Side-chain replacements in a minibinder against a CBS domain-containing protein

Our target was a CBS domain-containing protein from Halobacteria: MFVREIMTTDVVTINADATLREGVGLMLREGIGSLVVTSDGVPAGIVTHGDVLRATYATRRPLAQLAVRKAASGDLVTVAPDATVGSAVSEMTSHDVAHLPVVDDFEVVGIVTTTDLVVYYPEIVSEAGEAGELRALWESR

The starting binder had this sequence: SNLLDPRLYTREEIIQRFEDFLDFLQEKIEEARESGDEELAAELQDFRSEIFIVKLNFIARNQ

Predicted complex (target, then binder):
Amino acid sequence: MFVREIMTTDVVTINADATLREGVGLMLREGIGSLVVTSDGVPAGIVTHGDVLRATYATRRPLAQLAVRKAASGDLVTVAPDATVGSAVSEMTSHDVAHLPVVDDFEVVGIVTTTDLVVYYPEIVSEAGEAGELRALWESR
Amino acid sequence: SNLLDPRLYTREEIIQRFEDFLDFLQEKIEEARESGDEELAAELQDFRSEIFIVKLNFIARNQ
Repeated sequence: MFVREIMTTDVVTINADATLREGVGLMLREGIGSLVVTSDGVPAGIVTHGDVLRATYATRRPLAQLAVRKAASGDLVTVAPDATVGSAVSEMTSHDVAHLPVVDDFEVVGIVTTTDLVVYYPEIVSEAGEAGELRALWESR
Repeated sequence: SNLLDPRLYTREEIIQRFEDFLDFLQEKIEEARESGDEELAAELQDFRSEIFIVKLNFIARNQ
């Protein structure tokens, strides 16, 4: 099973120079917990509601005075759409992240989350079938 | 975060789905061992261990 089969394709973006107030407003309006951060139109990071909470608590500054780039996660961790579900799980655990932008040829095509993985559990099981077929969850070609 | 947002599934429902998936993988580990495929059983055990860590991190983040 590939990441593109479980990912969310309706990705919402925000400029790195926007304020966290603008970011929170967008998250609330769209009903989402993460935004892909862009700089000069190029994917540069991800900001989550957890990142906003940490930034607000750590800095004690108003959301309107903090740029999105200051709260965004450090290094951008991404996966390819043809990566396996197992590979995405390994990236999540090794980098301690719950959200992975899916990038194809420098373009964000989706986002995959830990929730997406387990909501798709019945489909993962159905496609794998027998124990010998389960290797497709972590083996790539 | 898509149509699978928290409004569609409670935190308890997500945790239960993690537990169901871990139980399924345990069943398949046992099936692989019964068939003599110890390499597959070891691979499944490694994958199950990663899913377990993902569950623990989900619980810790309260997201």

Every structure was computed, and every outcome came from comparing predicted interfaces rather than from measurement.

The first variant carried Phe24Tyr, in the binder's first helix, where the phenylalanine lay against target Tyr121, Val125 and Leu134. What this did to predicted binding was leave it about as it was. Tyrosine kept Val125 and Leu134 but lost Tyr121, as did a backbone hydrogen bond from binder Asp20. Either ring seemed to serve, and the starting design remained the parent sequence, the one on which further replacements were made.

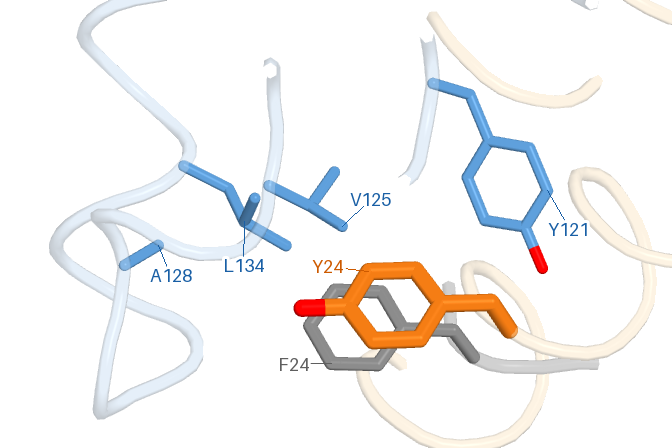
Phe24Tyr, with the old side chain gray, the new one orange, and target Tyr121, Val125, Ala128 and Leu134 blue. In every panel, a dashed line is a polar contact in that particular model; the text counts only contacts that most of the models share.

Next came Arg17Tyr with Glu39Asp. Binder Arg17, in the first helix, rested on target Val118 and hydrogen-bonded to the Val119 backbone, while binder Glu39, in the second, only grazed target Arg135. Once both replacements were made, the predicted interaction was severely undermined. The variant could not be placed reliably. Losing the arginine's contacts was the likelier cause, though neither replacement was tested alone.

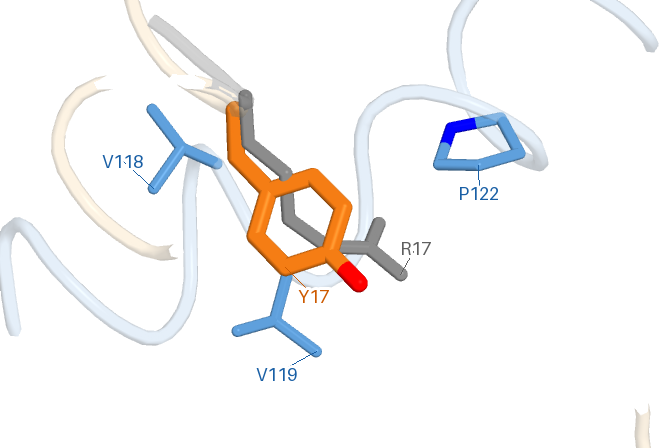
Arg17Tyr, laid onto the parent's pose, beside target Val118, Val119 and Pro122.

Glu43Phe and Arg61Val both altered the second helix. Glu43 formed a salt bridge with target Arg135, touched Trp138 and sat near the like-charged Glu139. Binder Arg61 held target Asp96 by a salt bridge and a backbone hydrogen bond, and touched Ala98. The pair was predicted to reduce affinity. No dependable arrangement emerged, but removing charge pairs at separate sites plausibly loosened the helix's hold.

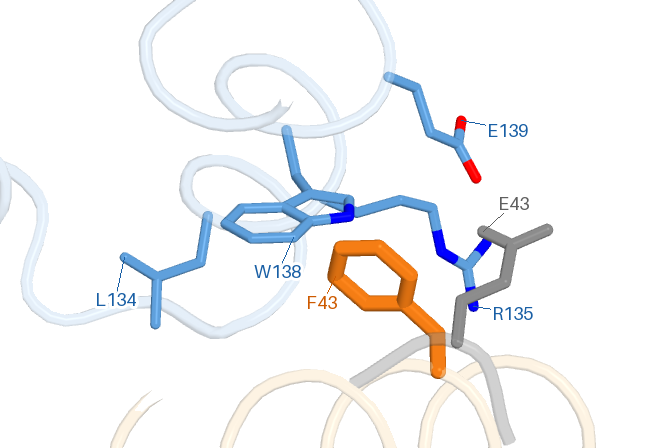
Glu43Phe with target Leu134, Arg135, Trp138 and Glu139.

Ala60Arg changed a residue near the end of the second helix that had no steady contact with the target. It made predicted binding stronger. The arginine formed a salt bridge with target Asp96, suggesting that a long, positive side chain could use an acidic partner beyond alanine's reach. This variant became the parent sequence.

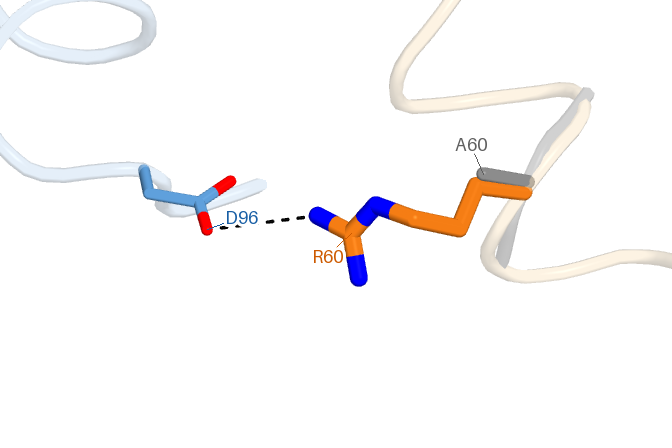
Ala60Arg with target Asp96.

Ile14Met was paired with Phe47Trp. In the first helix, Ile14 touched target Thr115 and Val118; in the second, Phe47 lay among target Gly86, Val89, Leu137 and Trp138. This binder underperformed the parent sequence in modelled binding. Methionine kept the same partners, whereas tryptophan held on to Trp138 but traded the others for target Leu134 and Arg135. Binder Arg17 also lost its hydrogen bond. The larger ring may have fitted poorly, although its effect was not isolated.

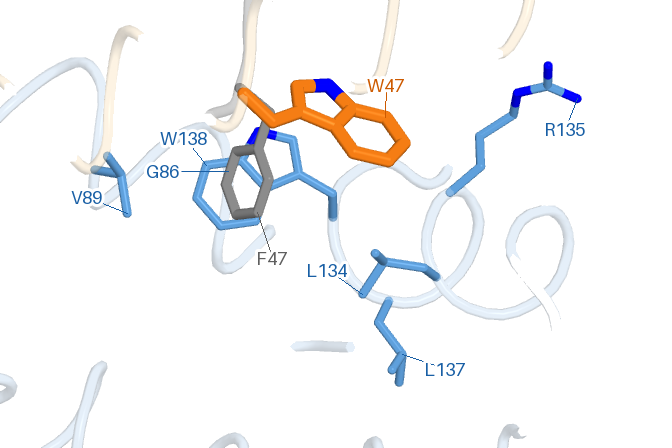
Phe47Trp among target Gly86, Val89, Leu134, Arg135, Leu137 and Trp138.

Phe18Val replaced a first-helix ring that leaned on target Val118. What it did to predicted binding was weaken it greatly. With no trustworthy placement, the new contacts were unknown. Valine is smaller and less suited to helices, so it may have left a gap at the interface or unsettled the binder's own fold.

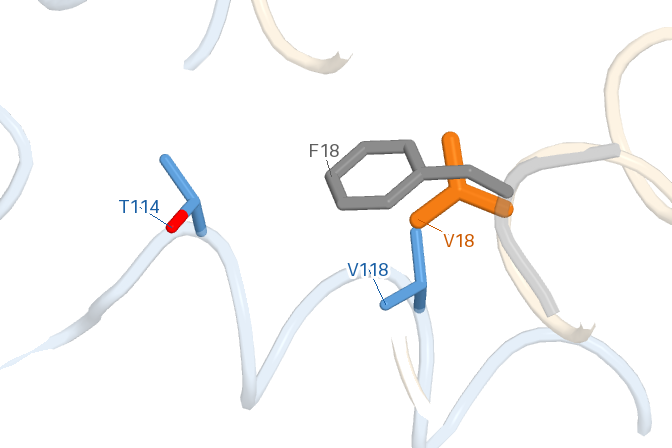
Phe18Val, laid onto the parent's pose, beside target Thr114 and Val118.

Another variant combined Tyr9Trp, in the opening loop, with Ile51Met, in the second helix. The old residues touched target Val119 and Val89, respectively. With these replacements made, the modelled interaction was undermined. Both positions kept their partners, but binder Asp20, Phe21 and Phe24 lost contacts around target Tyr121 and Val125. Either new shape might have shifted how the first helix sat.

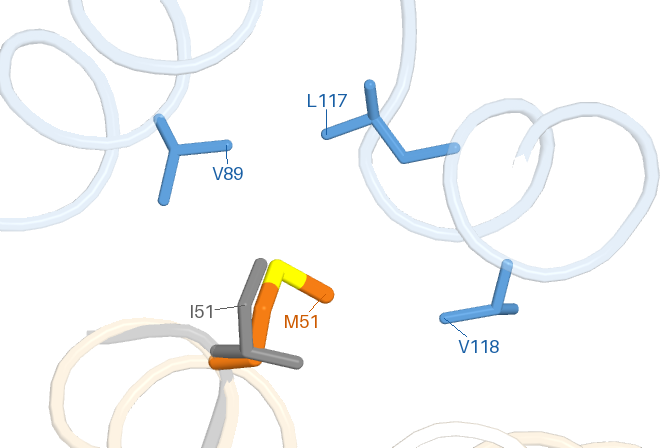
Ile51Met with target Val89, Leu117 and Val118.

Tyr9Met and Phe47Ile changed the tyrosine on target Val119 and the ring spanning target Gly86, Val89, Leu137 and Trp138. The computed effect was lower affinity. Methionine only brushed Val119, isoleucine retained just Trp138, and contacts elsewhere rearranged. Reduced coverage by the two smaller side chains was a reasonable explanation, though their shares could not be separated.

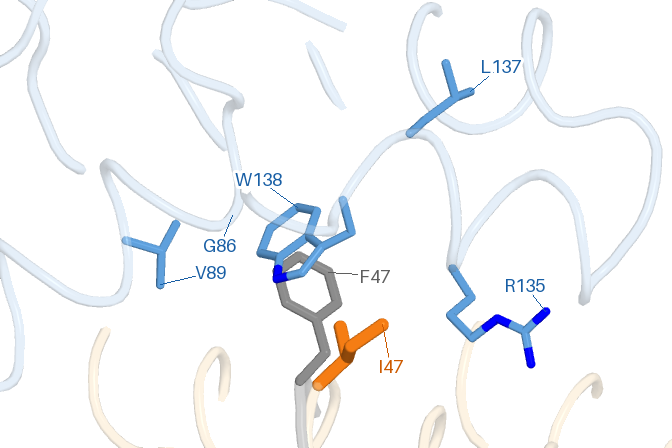
Phe47Ile among target Gly86, Val89, Arg135, Leu137 and Trp138.

Phe24Tyr returned alongside Asn57Arg. Phe24 still lay against target Tyr121, Val125 and Leu134, while Asn57, in the binder's second helix, scarcely reached target Asp96. The pair made predicted binding little different, and was not kept. Tyrosine again lost Tyr121. Arginine lay against target Thr93, hydrogen-bonded to its backbone and formed a salt bridge with Asp96. Perhaps this added little because binder Arg60 and Arg61 already engaged that aspartate.

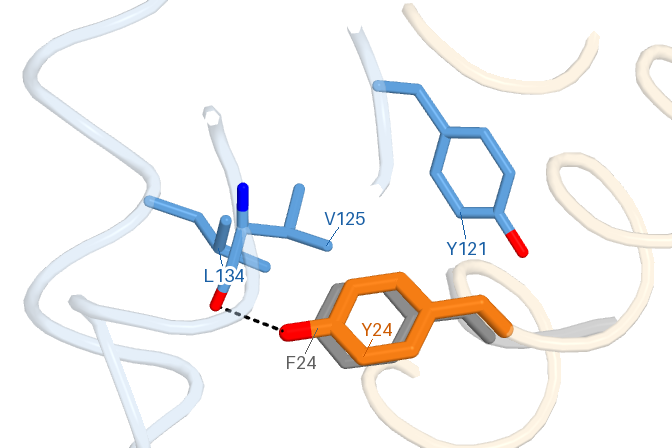
Phe24Tyr with target Tyr121, Val125 and Leu134.

Leu4Met and Pro6Lys lay in the opening loop, where leucine touched target Tyr120 and proline skimmed target Thr115. The binder carrying them roughly matched the parent sequence in predicted binding. Neither new residue held a steady contact, which suggested that these loop contacts contributed little.

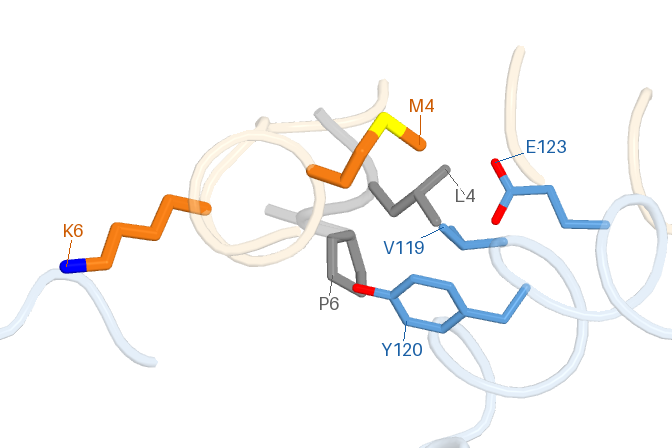
Leu4Met and Pro6Lys near target Val119, Tyr120 and Glu123, with the old binder laid onto the new pose.

Glu43Phe was then made alone, replacing the glutamate that paired with target Arg135 and lay against Trp138, close to Glu139. Its effect on predicted binding was to weaken it. The ring touched all three but could form no salt bridge, and contacts along the binder's first helix rearranged. The charge pair was apparently worth more than added bulk or relief from the neighboring negative charge.

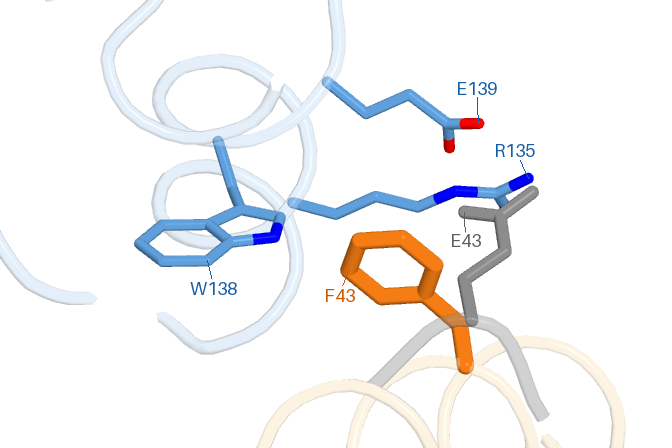
Glu43Phe with target Arg135, Trp138 and Glu139.

Ile14Leu and Leu44Ile moved a side-chain branch in each helix. Ile14 touched target Thr115 and Val118, and binder Leu44 touched target Leu134 and Trp138. Once both were made, the predicted interaction was strengthened. Leu14 kept only Thr115, and Ile44 kept both partners. Among gains and losses elsewhere, binder Glu43 acquired a hydrogen bond to target Trp138, and binder Lys28 and Leu40 reached target Ala131 and Gly132, respectively. The helices may have settled more favorably, though neither replacement could be credited alone. Both entered the parent sequence.

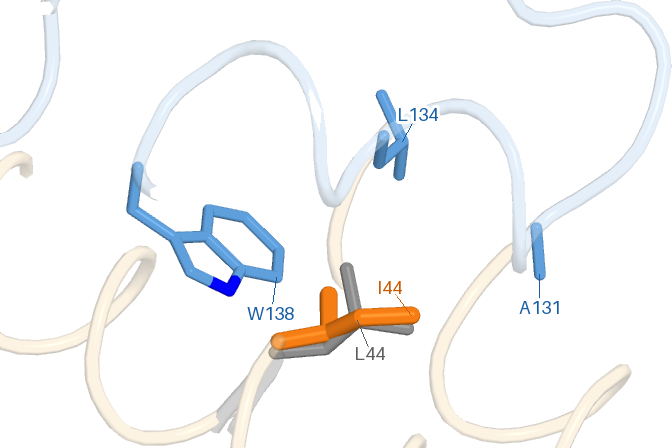
Leu44Ile with target Ala131, Leu134 and Trp138.

Phe24Tyr was tried on this new parent, in which the ring touched target Val125 and Leu134. The prediction was essentially neutral for affinity. Tyrosine kept those contacts and added a hydrogen bond to the backbone of target Ala128, a gain perhaps offset by the cost of taking its hydroxyl out of water. Phenylalanine stayed.

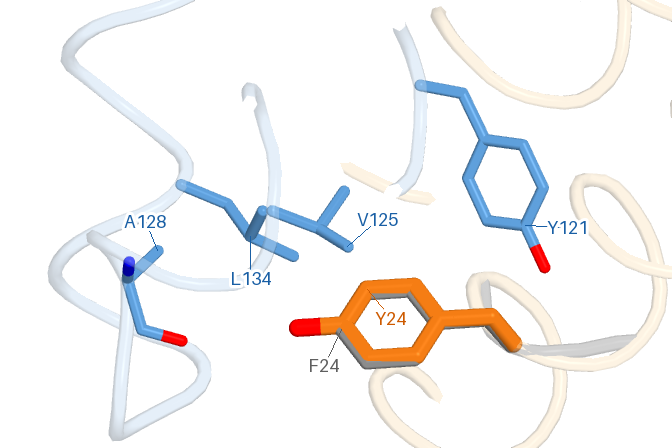
Phe24Tyr with target Tyr121, Val125, Ala128 and Leu134.

Glu50Lys and Val54Leu sat a turn apart in the second helix. Glu50 hydrogen-bonded to target Ser90 and Thr93, and binder Val54 touched target Thr114. Together the replacements made modelled binding stronger. Lysine kept the bond to Ser90 and lay against target Val89, while leucine reached Val89, Met92 and Thr93 as well as Thr114. Binder Phe47 also regained Val89. Fuller coverage of this largely nonpolar patch probably helped, and both were carried forward, their separate contributions unknown.

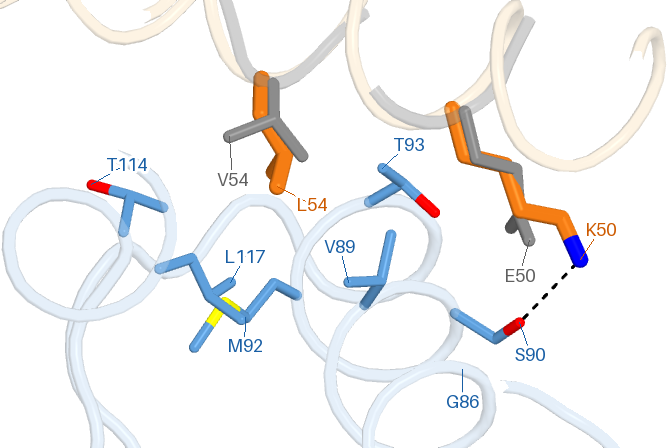
Glu50Lys and Val54Leu with target residues including Val89, Ser90, Met92, Thr93 and Thr114.

Phe24Ile came with Asp37Gln. Phe24 now touched target Tyr121, Val125 and Leu134, while Asp37, in the loop between the binder's helices, grazed target Arg135. This binder fell short of the parent sequence in predicted binding. Isoleucine retained only Val125, glutamine had no steady partner, and binder Lys28 lost a hydrogen bond to the backbone of target Gly129. Since tyrosine had been tolerated, losing the ring was the likelier cause, though an unproven one.

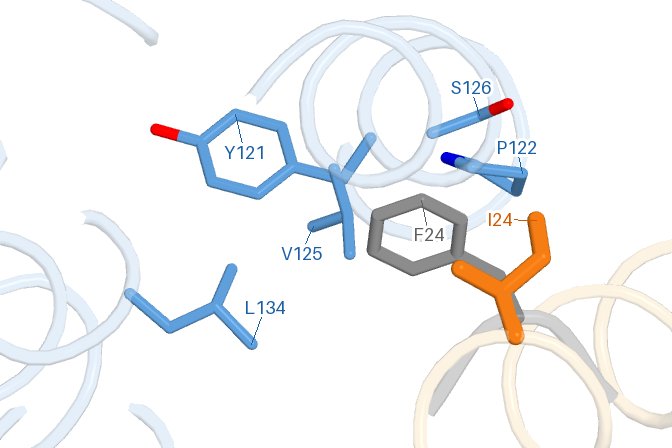
Phe24Ile among target Tyr121, Pro122, Val125, Ser126 and Leu134.

Arg7Asp reversed a charge in the opening loop, where arginine made only glancing contact with target Glu30 and Gly31. What it did to expected binding was leave it much the same. Aspartate found no steady partner, so the position was probably too peripheral for its charge to matter. The parent sequence stood.

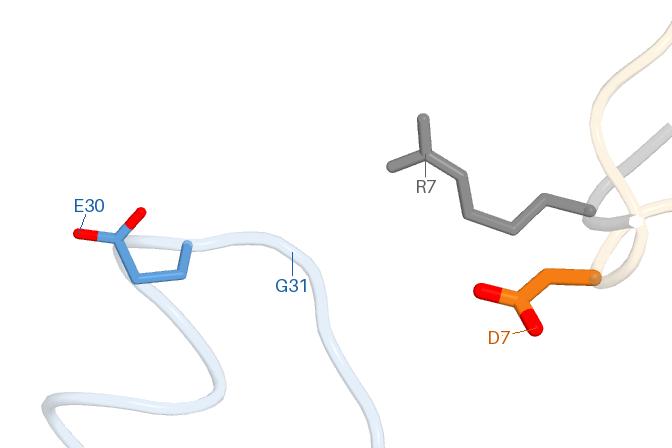
Arg7Asp with target Glu30 and Gly31.

Pro6Ala and Ile44Val changed a loop proline that now rested on target Thr115 and Val119, and a second-helix isoleucine on target Leu134 and Trp138. With both made, the predicted interaction was preserved at about the parent's level. Alanine only skimmed Thr115, but valine kept both partners, apparently still large enough for the site. Neither was adopted.

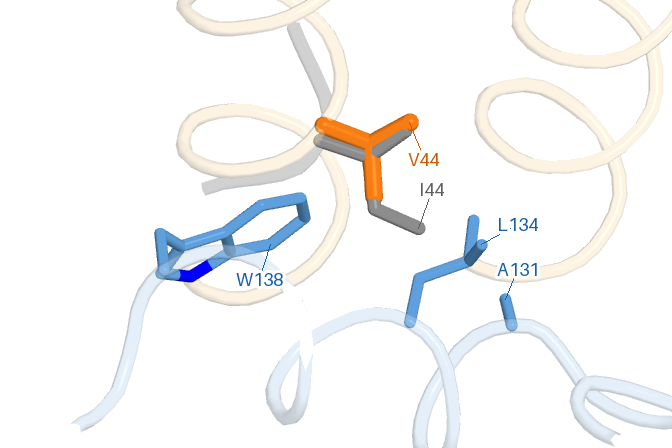
Ile44Val with target Ala131, Leu134 and Trp138.

Leu4Ile altered the loop leucine that touched target Tyr120. It was predicted to be about neutral for affinity, and was not retained. Isoleucine met target His49 instead, consistent with an adaptable chain end that depended on no particular partner.

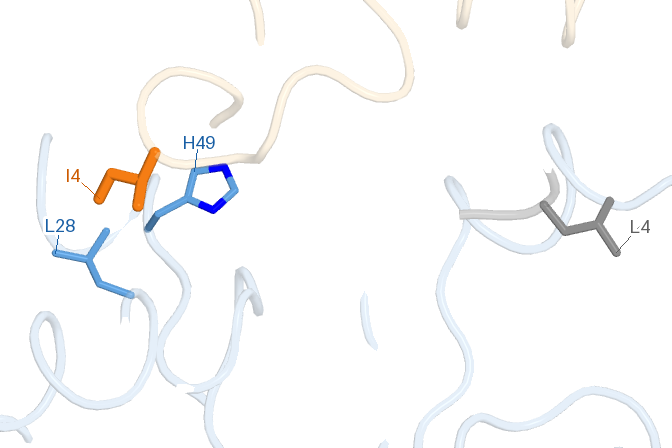
Leu4Ile near target Leu28 and His49, with the old binder laid onto the new pose.

The best design of the series thus carried Ile14Leu, Leu44Ile, Glu50Lys, Val54Leu and Ala60Arg. Its interface was confidently modelled, and its predicted binding was far better than the starting binder's.

Its sequence was: SNLLDPRLYTREELIQRFEDFLDFLQEKIEEARESGDEELAAEIQDFRSKIFILKLNFIRRNQ

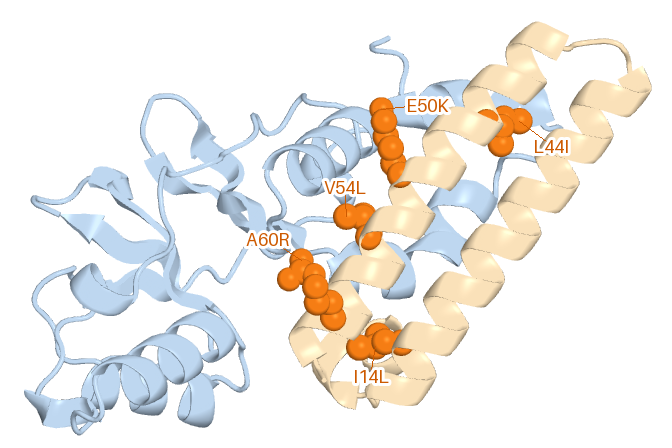
The whole final complex, with the target pale blue, the binder pale orange and the side chains that differ from the start as orange spheres.

So what did this target want from a binder? The predictions favored two helices presenting a closely fitted nonpolar face, with charge pairs at its edges. On the binder's first helix, that meant Arg17 and Phe18 against target Val118, Phe21 on target Tyr121, and phenylalanine or tyrosine at position 24 over target Val125 and Leu134. On the second, it meant a branched aliphatic residue at 44 against target Leu134 and Trp138, Phe47 reaching from target Val89 to Trp138, and Lys50, Ile51 and Leu54 around target Val89. Leu14 with Ile44, like Lys50 with Leu54, was favored as a pair. For charge, the predictions favored binder Glu43 opposite target Arg135, and binder Arg60 and Arg61 opposite target Asp96.

The clearest things to avoid were shrinking binder Phe18 to valine and trading the Glu43 salt bridge for a ring. Paired replacements also argued, less directly, against removing Arg17, giving up the ring at 24, or making position 47 larger or smaller. Loop positions 4, 6 and 7 tolerated what was tried, and extra polar contacts from 24 or 57 brought no evident gain. Above all, the predictions favored keeping the helices' aromatic contacts and salt bridges while filling out the packing between them.